# Changes to a minibinder against heat shock factor-binding protein 1

The binder covered a long helical face of heat shock factor-binding protein 1 from Dendroctonus ponderosae, a nonpolar stripe bordered by charged and polar side chains. The 93-residue starting design met this surface with its second and third helices.

Target sequence: MVDVKDDMTNNDTESYGAANAADPKNVQELTQYVQSLLQTIQDKFQNMSDQILTRIDEMGTRIDDLEKNIGDLMTQAGVEAPDK

Starting design: SIKKAMKKLKKLRKEALKLFEEIKSMPPSEAIFTMGKLIPKLDEAFAVLDEINEMVKAGEITDLETAKELVDLLKDWVDFAAKVKKEGKEMNS

Structure prediction before any mutation:
């Protein structure tokens, strides 16, 4: 006959035979949720950073076009075109 | 008028630079909200640049001083763009 020995840690770590309220699995699931949330935040940060950088590149193109048009206008008026 | 548009473009650059400097000093979770402010400011700047370009193509710049002021303002925006490209990549790495 082999008795199942209780140890004091088992009584405190068990709840009603269901591993729900104090279950390490529930803590692990919360940890995974928090990690997933942090990853979502980082992904959104990266996406918004990419949106900003794309707009900055487009701005360079628009400025180049505008500078050309200013130069063309000044040449048509018989004045030296402004430098970049 | 083109002077009014140029003044708005100057103001937008100052605001965009301030927002970018704030973003660099924030963790990602806070920076997202400030990026949400910066993106529309850049879109406003595009709209103003497009307005100015239409005025230039229509010949509405009639004096050299205004043309030089506009070129200087555009150089300020190029400097801002270069700063964002360099320091924005460092922020993501």
């Amino acid at each position: 006959m082999v008795d199942v020995k209780d140890d004091m840690t088992n009584n405190d770590t068990e709840s009603y035979g269901a591993a729900n309220a104090a279950d390490p699995k529930n803590v692990q699931e919360l940890t995974q949720y928090v990690q997933s949330l942090l990853q979502t935040i980082q992904d959104k940060f990266q996406n918004m950073s990419d949106q900003i950088l794309t707009r900055i590149d487009e701005m360079g193109t628009r400025i180049d076009d505008l500078e050309k048009n200013i130069g063309d206008l000044m040449t048509q008026a018989g004045v030296e075109a402004p430098d970049k | 008028s083109i002077k009014k548009a140029m003044k708005k473009l100057k103001k937008l650059r100052k605001e965009a630079l301030k927002l970018f400097e704030e973003i660099k000093s924030m963790p990602p979770s806070e920076a997202i909200f400030t990026m949400g402010k910066l993106i529309p400011k850049l879109d406003e700047a595009f709209a103003v640049l497009d307005e100015i370009n239409e005025m230039v193509k229509a010949g509405e710049i009639t004096d050299l001083e205004t043309a030089k002021e506009l070129v200087d303002l555009l150089k300020d925006w190029v400097d801002f763009a270069a700063k964002v490209k360099k320091e924005g990549k460092e922020m993501n790495s």

All structures and binding outcomes were computed, and none was measured. Each candidate was built from the incumbent, the best design so far, and compared with it.

## D43N/L74I

With D43N/L74I, the binder was predicted to grip the target far worse. Binder Asp43 had formed a salt bridge with target Arg55, and binder Leu74 had rested against target Ile63 and Leu66. No reliable complex emerged, so lost charge and altered shape could not be told apart as causes.

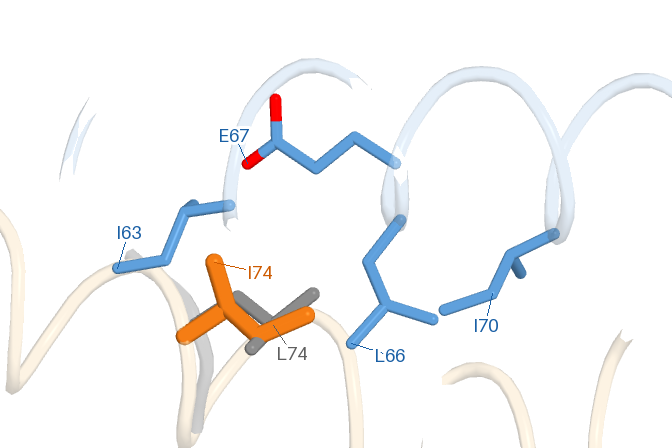
L74I near target Ile63, Leu66, Glu67 and Ile70, with the old side chain gray, the new one orange and target residues blue. Only one of the repeated predictions is pictured each time, with dashes for its possible hydrogen bonds; the discussion ignores those that don't recur across predictions.

## K57L/N92Q

Under K57L/N92Q, predicted affinity went up. Binder Leu57 lay against target Asn69, as lysine had. The longer Gln92 traded a hydrogen bond to target Ser49 for one to Asp50, while packing against Gln46 and Ser49. That reach may have helped, although neither change was tested alone. The pair was carried forward.

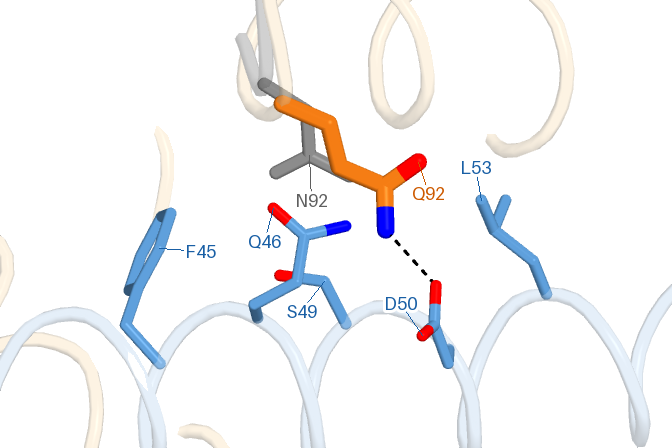
N92Q beside target Gln46, Ser49 and Asp50.

## I39L/L74I

I39L/L74I gave a predicted loss of affinity. Binder Leu39 kept isoleucine's contacts with target Gln51, Ile52 and Arg55. Binder Ile74 touched target Leu66 and Glu67 but lost Ile63. Branching close to the backbone may have fitted poorly at 74, though the pairing left this uncertain.

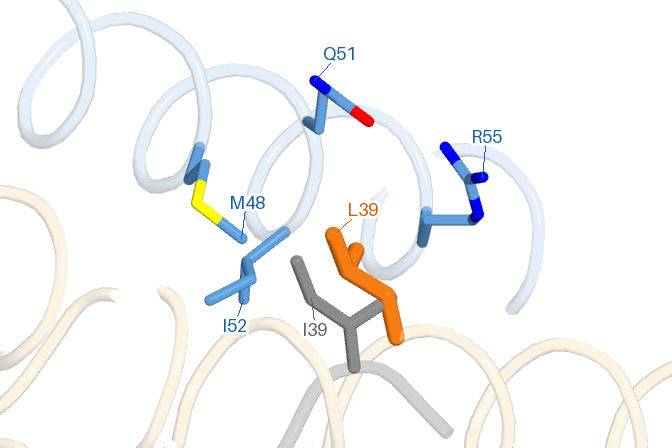
I39L among target Met48, Gln51, Ile52 and Arg55.

## V84Y

V84Y was strongly unfavorable for predicted binding. Binder Val84 had sat against target Ile56, and tyrosine yielded no dependable pose. The ring was probably too large for this spot.

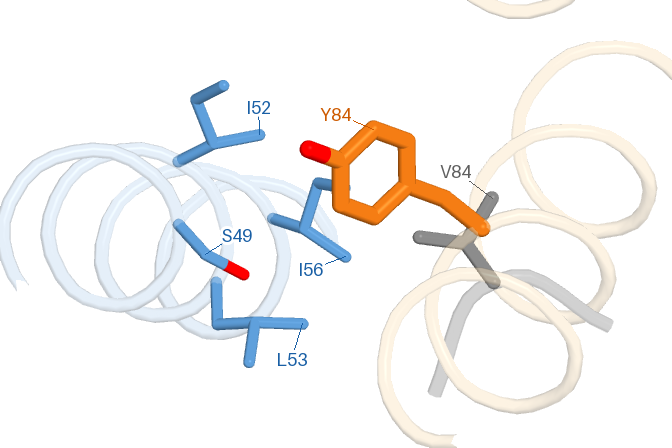
V84Y near target Ile52, Leu53 and Ile56.

## L74Y

For L74Y, the calculation indicated a large loss. The complex could not be modelled with confidence, suggesting that the space binder Leu74 occupied against target Ile63 and Leu66 could not take an aromatic ring.

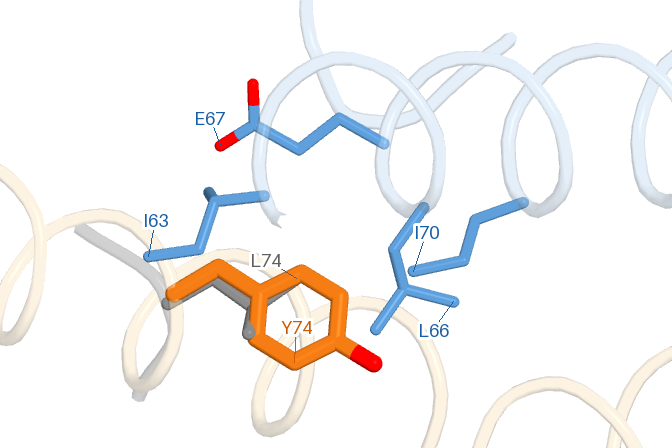
L74Y laid onto the earlier design's pose, near target Ile63 and Leu66.

## L64I/L74A

With L64I/L74A, the modelled grip was far weaker, and no credible pose remained. Binder Leu64 had only grazed target Val79, whereas Leu74 had engaged target Ile63 and Leu66. Alanine may have left a cavity there, but its effect was not isolated.

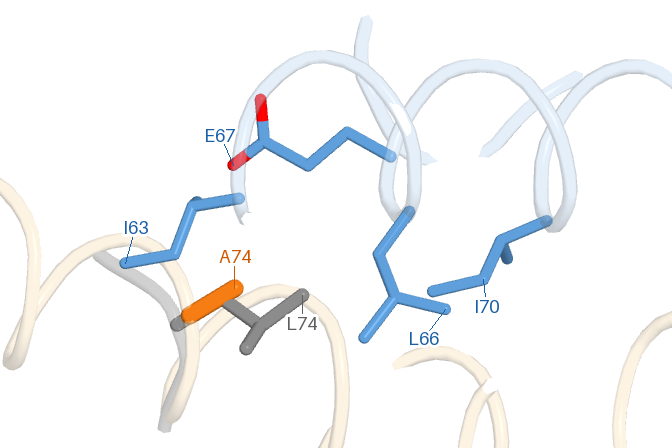
L74A laid onto the earlier design's pose, near target Ile63 and Leu66.

## L64K/Q92N

Under L64K/Q92N, predicted affinity held steady. Binder Lys64 made fuller contact with target Val79, while the shorter Asn92 lost the hydrogen bond to target Asp50 and only brushed its surroundings. The effects may have cancelled, or both may have been small. The incumbent stayed.

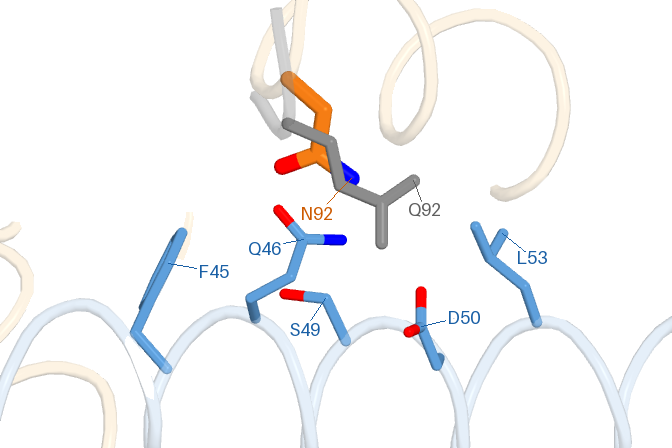
Q92N beside target Gln46, Ser49 and Asp50.

## N53M/L70F

N53M/L70F brought a large predicted loss, with no trustworthy pose. Binder Asn53 had touched target Leu66 and hydrogen-bonded to Asn69, while binder Leu70 had met target Ile70. Removing the polar contact or crowding the interface with phenylalanine could each explain the result.

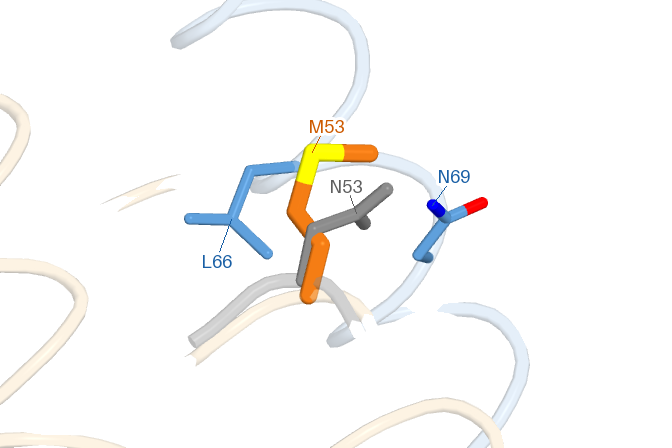
N53M laid onto the earlier design's pose, near target Leu66 and Asn69.

## L74N

L74N was favorable for predicted binding. Where leucine had offered only nonpolar contact, binder Asn74 hydrogen-bonded to the backbone of target Ile63 and still touched Leu66. Asparagine branches at the same point as leucine, unlike isoleucine, and lies between alanine and tyrosine in size, so it plausibly preserved the fit while adding a polar anchor. This became the incumbent.

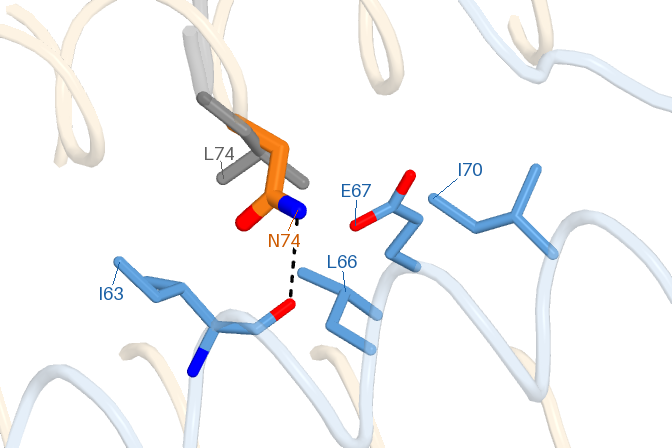
L74N among target Ile63, Leu66, Glu67 and Ile70.

## P28L/Q92N

For P28L/Q92N, the model indicated weaker binding. Binder Leu28 extended proline's contact with target Phe45 to Ile41 and Gln42, while binder Ser29 lost Ile41. Binder Asn92 hydrogen-bonded to target Ser49 instead of Asp50. Since Q92N had appeared in a neutral pair, the loss could not simply be assigned to it.

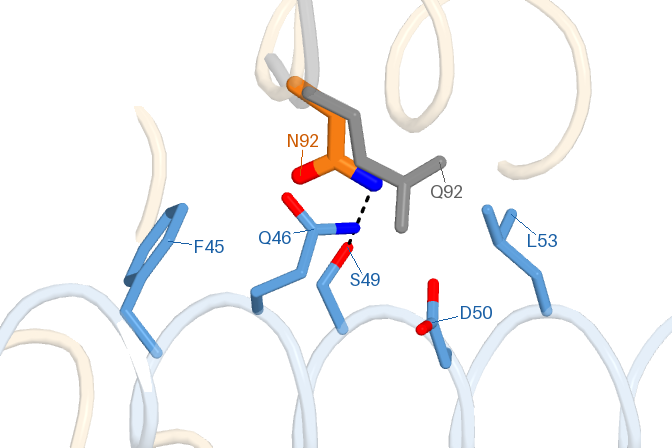
Q92N near target Phe45, Gln46, Ser49, Asp50 and Leu53.

## G36K

With G36K, the binder was expected to hold the target far less well. Binder Gly36 had scarcely reached target Met48, and lysine packed against it. The added contact did not explain the loss, though a long, charged side chain may have been costly beside this nonpolar patch.

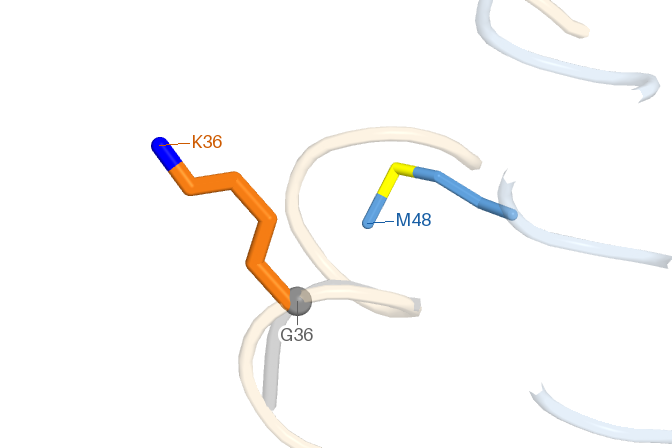
G36K next to target Met48.

## S29R

Under S29R, computed affinity went down. Both serine and arginine at binder position 29 touched target Ile41, so the contacts offered no clear explanation.

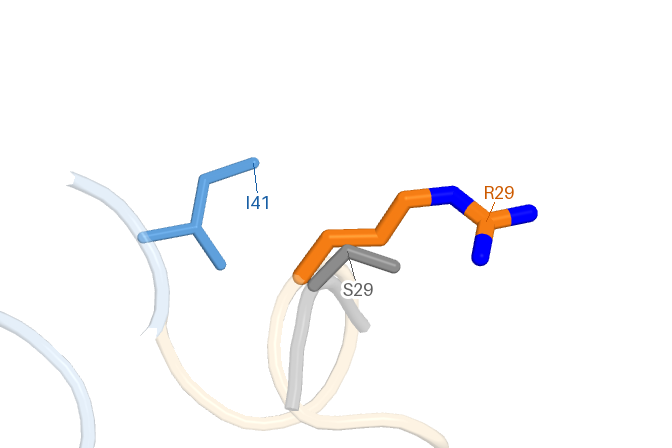
S29R next to target Ile41.

## F80W

F80W produced a predicted drop in affinity. Binder Phe80 had lightly touched target Ile56 and Met59, while tryptophan packed against Ile56 alone. The larger ring may have been harder to accommodate between the helices.

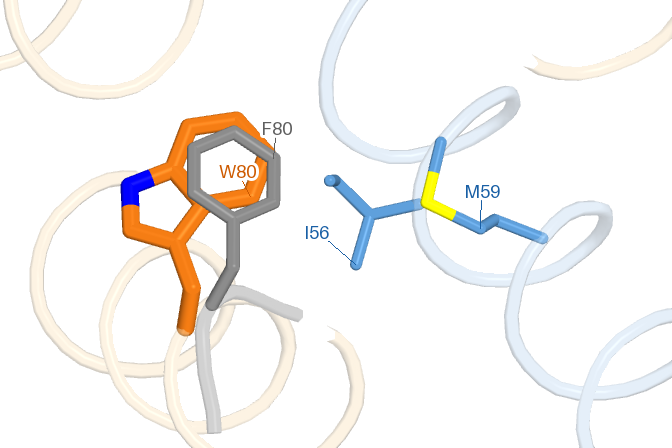
F80W near target Ile56 and Met59.

## P28H/I39L

P28H/I39L was about neutral for predicted binding. Binder His28 kept contact with target Phe45 and added a hydrogen bond to Gln42. Binder Leu39 again retained target Gln51, Ile52 and Arg55, though nearby binder Asp43 lost its packing against Arg55. The new bond brought no net benefit, and the incumbent stayed.

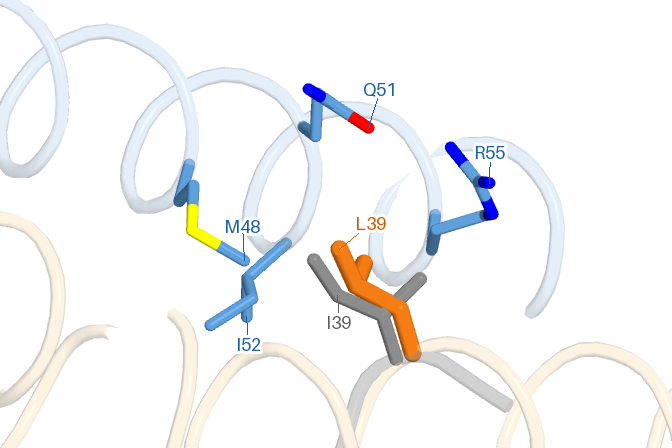
I39L beside target Met48, Gln51, Ile52 and Arg55.

## V56H

For V56H, the prediction was a large loss. Binder Val56 had rested against target Asn69, and histidine left no convincing pose. A bulkier, polar ring probably did not fit so near target Leu66 and Ile70.

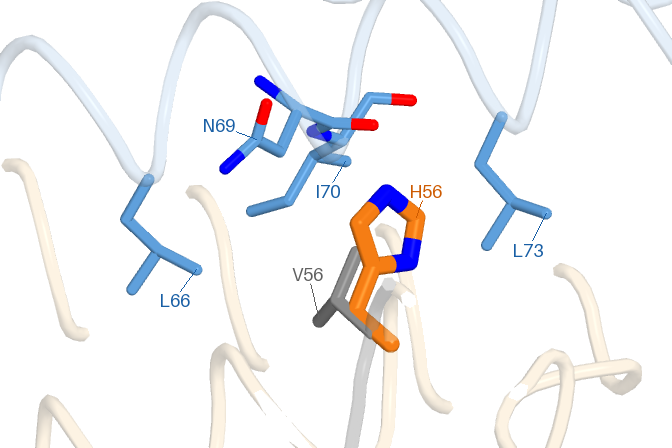
V56H laid onto the earlier design's pose, near target Leu66, Asn69, Ile70 and Leu73.

## F46N

With F46N, the predicted grip improved. Binder Phe46 had spread across target Arg55, Glu58, Met59 and Arg62. Asparagine kept the packing against Met59 and Arg62, hydrogen-bonded to the backbone of Arg55, and made a backbone hydrogen bond with Arg62. Binder Leu42 also gained contacts with target Ile52 and Ile56, and binder Asn53 bonded to the Arg62 backbone, suggesting that removing the ring let the helices settle closer. The change was kept.

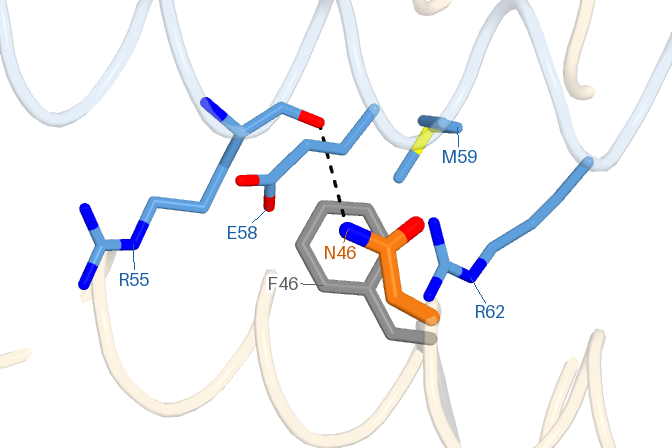
F46N among target Arg55, Glu58, Met59 and Arg62.

## I61L

Under I61L, predicted affinity stayed about level. Both isomers at this binder loop position packed against target Leu73, suggesting that branching mattered little here. Ile61 was retained.

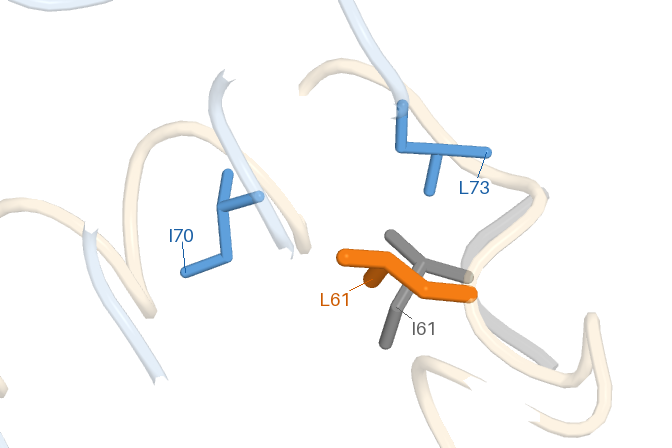
I61L near target Ile70 and Leu73.

## The resulting design

The best design combined F46N, K57L, L74N and N92Q. Its modelled interface was confident, and it was predicted to bind far better than the starting design.

Final design: SIKKAMKKLKKLRKEALKLFEEIKSMPPSEAIFTMGKLIPKLDEANAVLDEINEMVLAGEITDLETAKELVDLNKDWVDFAAKVKKEGKEMQS

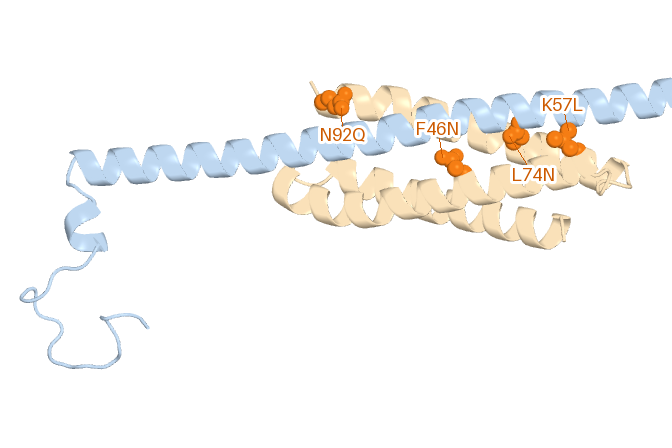
The whole final complex, with the target pale blue, the binder pale orange and the side chains that differ from the start as orange spheres.

## What this target wants from a binder

The predictions favored nonpolar coverage of the target's stripe. Binder Ile32, Met35, Ile39 and Leu42 covered the stretch from target Phe45 to Ile56, Trp77 and Phe80 met target Met59, and Leu49, Ile52, Leu70 and Val78 covered target Ile63, Leu66 and Ile70.

Within that packing, the predictions favored compact amides able to reach the target backbone. Asparagine at binder positions 46 and 74 each helped as a single change, while Leu57 and Gln92 were supported only as a pair. Binder Asp43, Asp50 and Lys85 formed salt bridges with target Arg55, Arg62 and Asp57, although their individual worth was not tested.

The predictions argued against bulk where the helices met: tyrosine at binder 74 or 84, histidine at 56 and tryptophan at 80. Long basic side chains at binder 29 and 36, facing nonpolar target residues, were also disfavored. A close fit with well-placed hydrogen bonds appeared to matter more than added contact.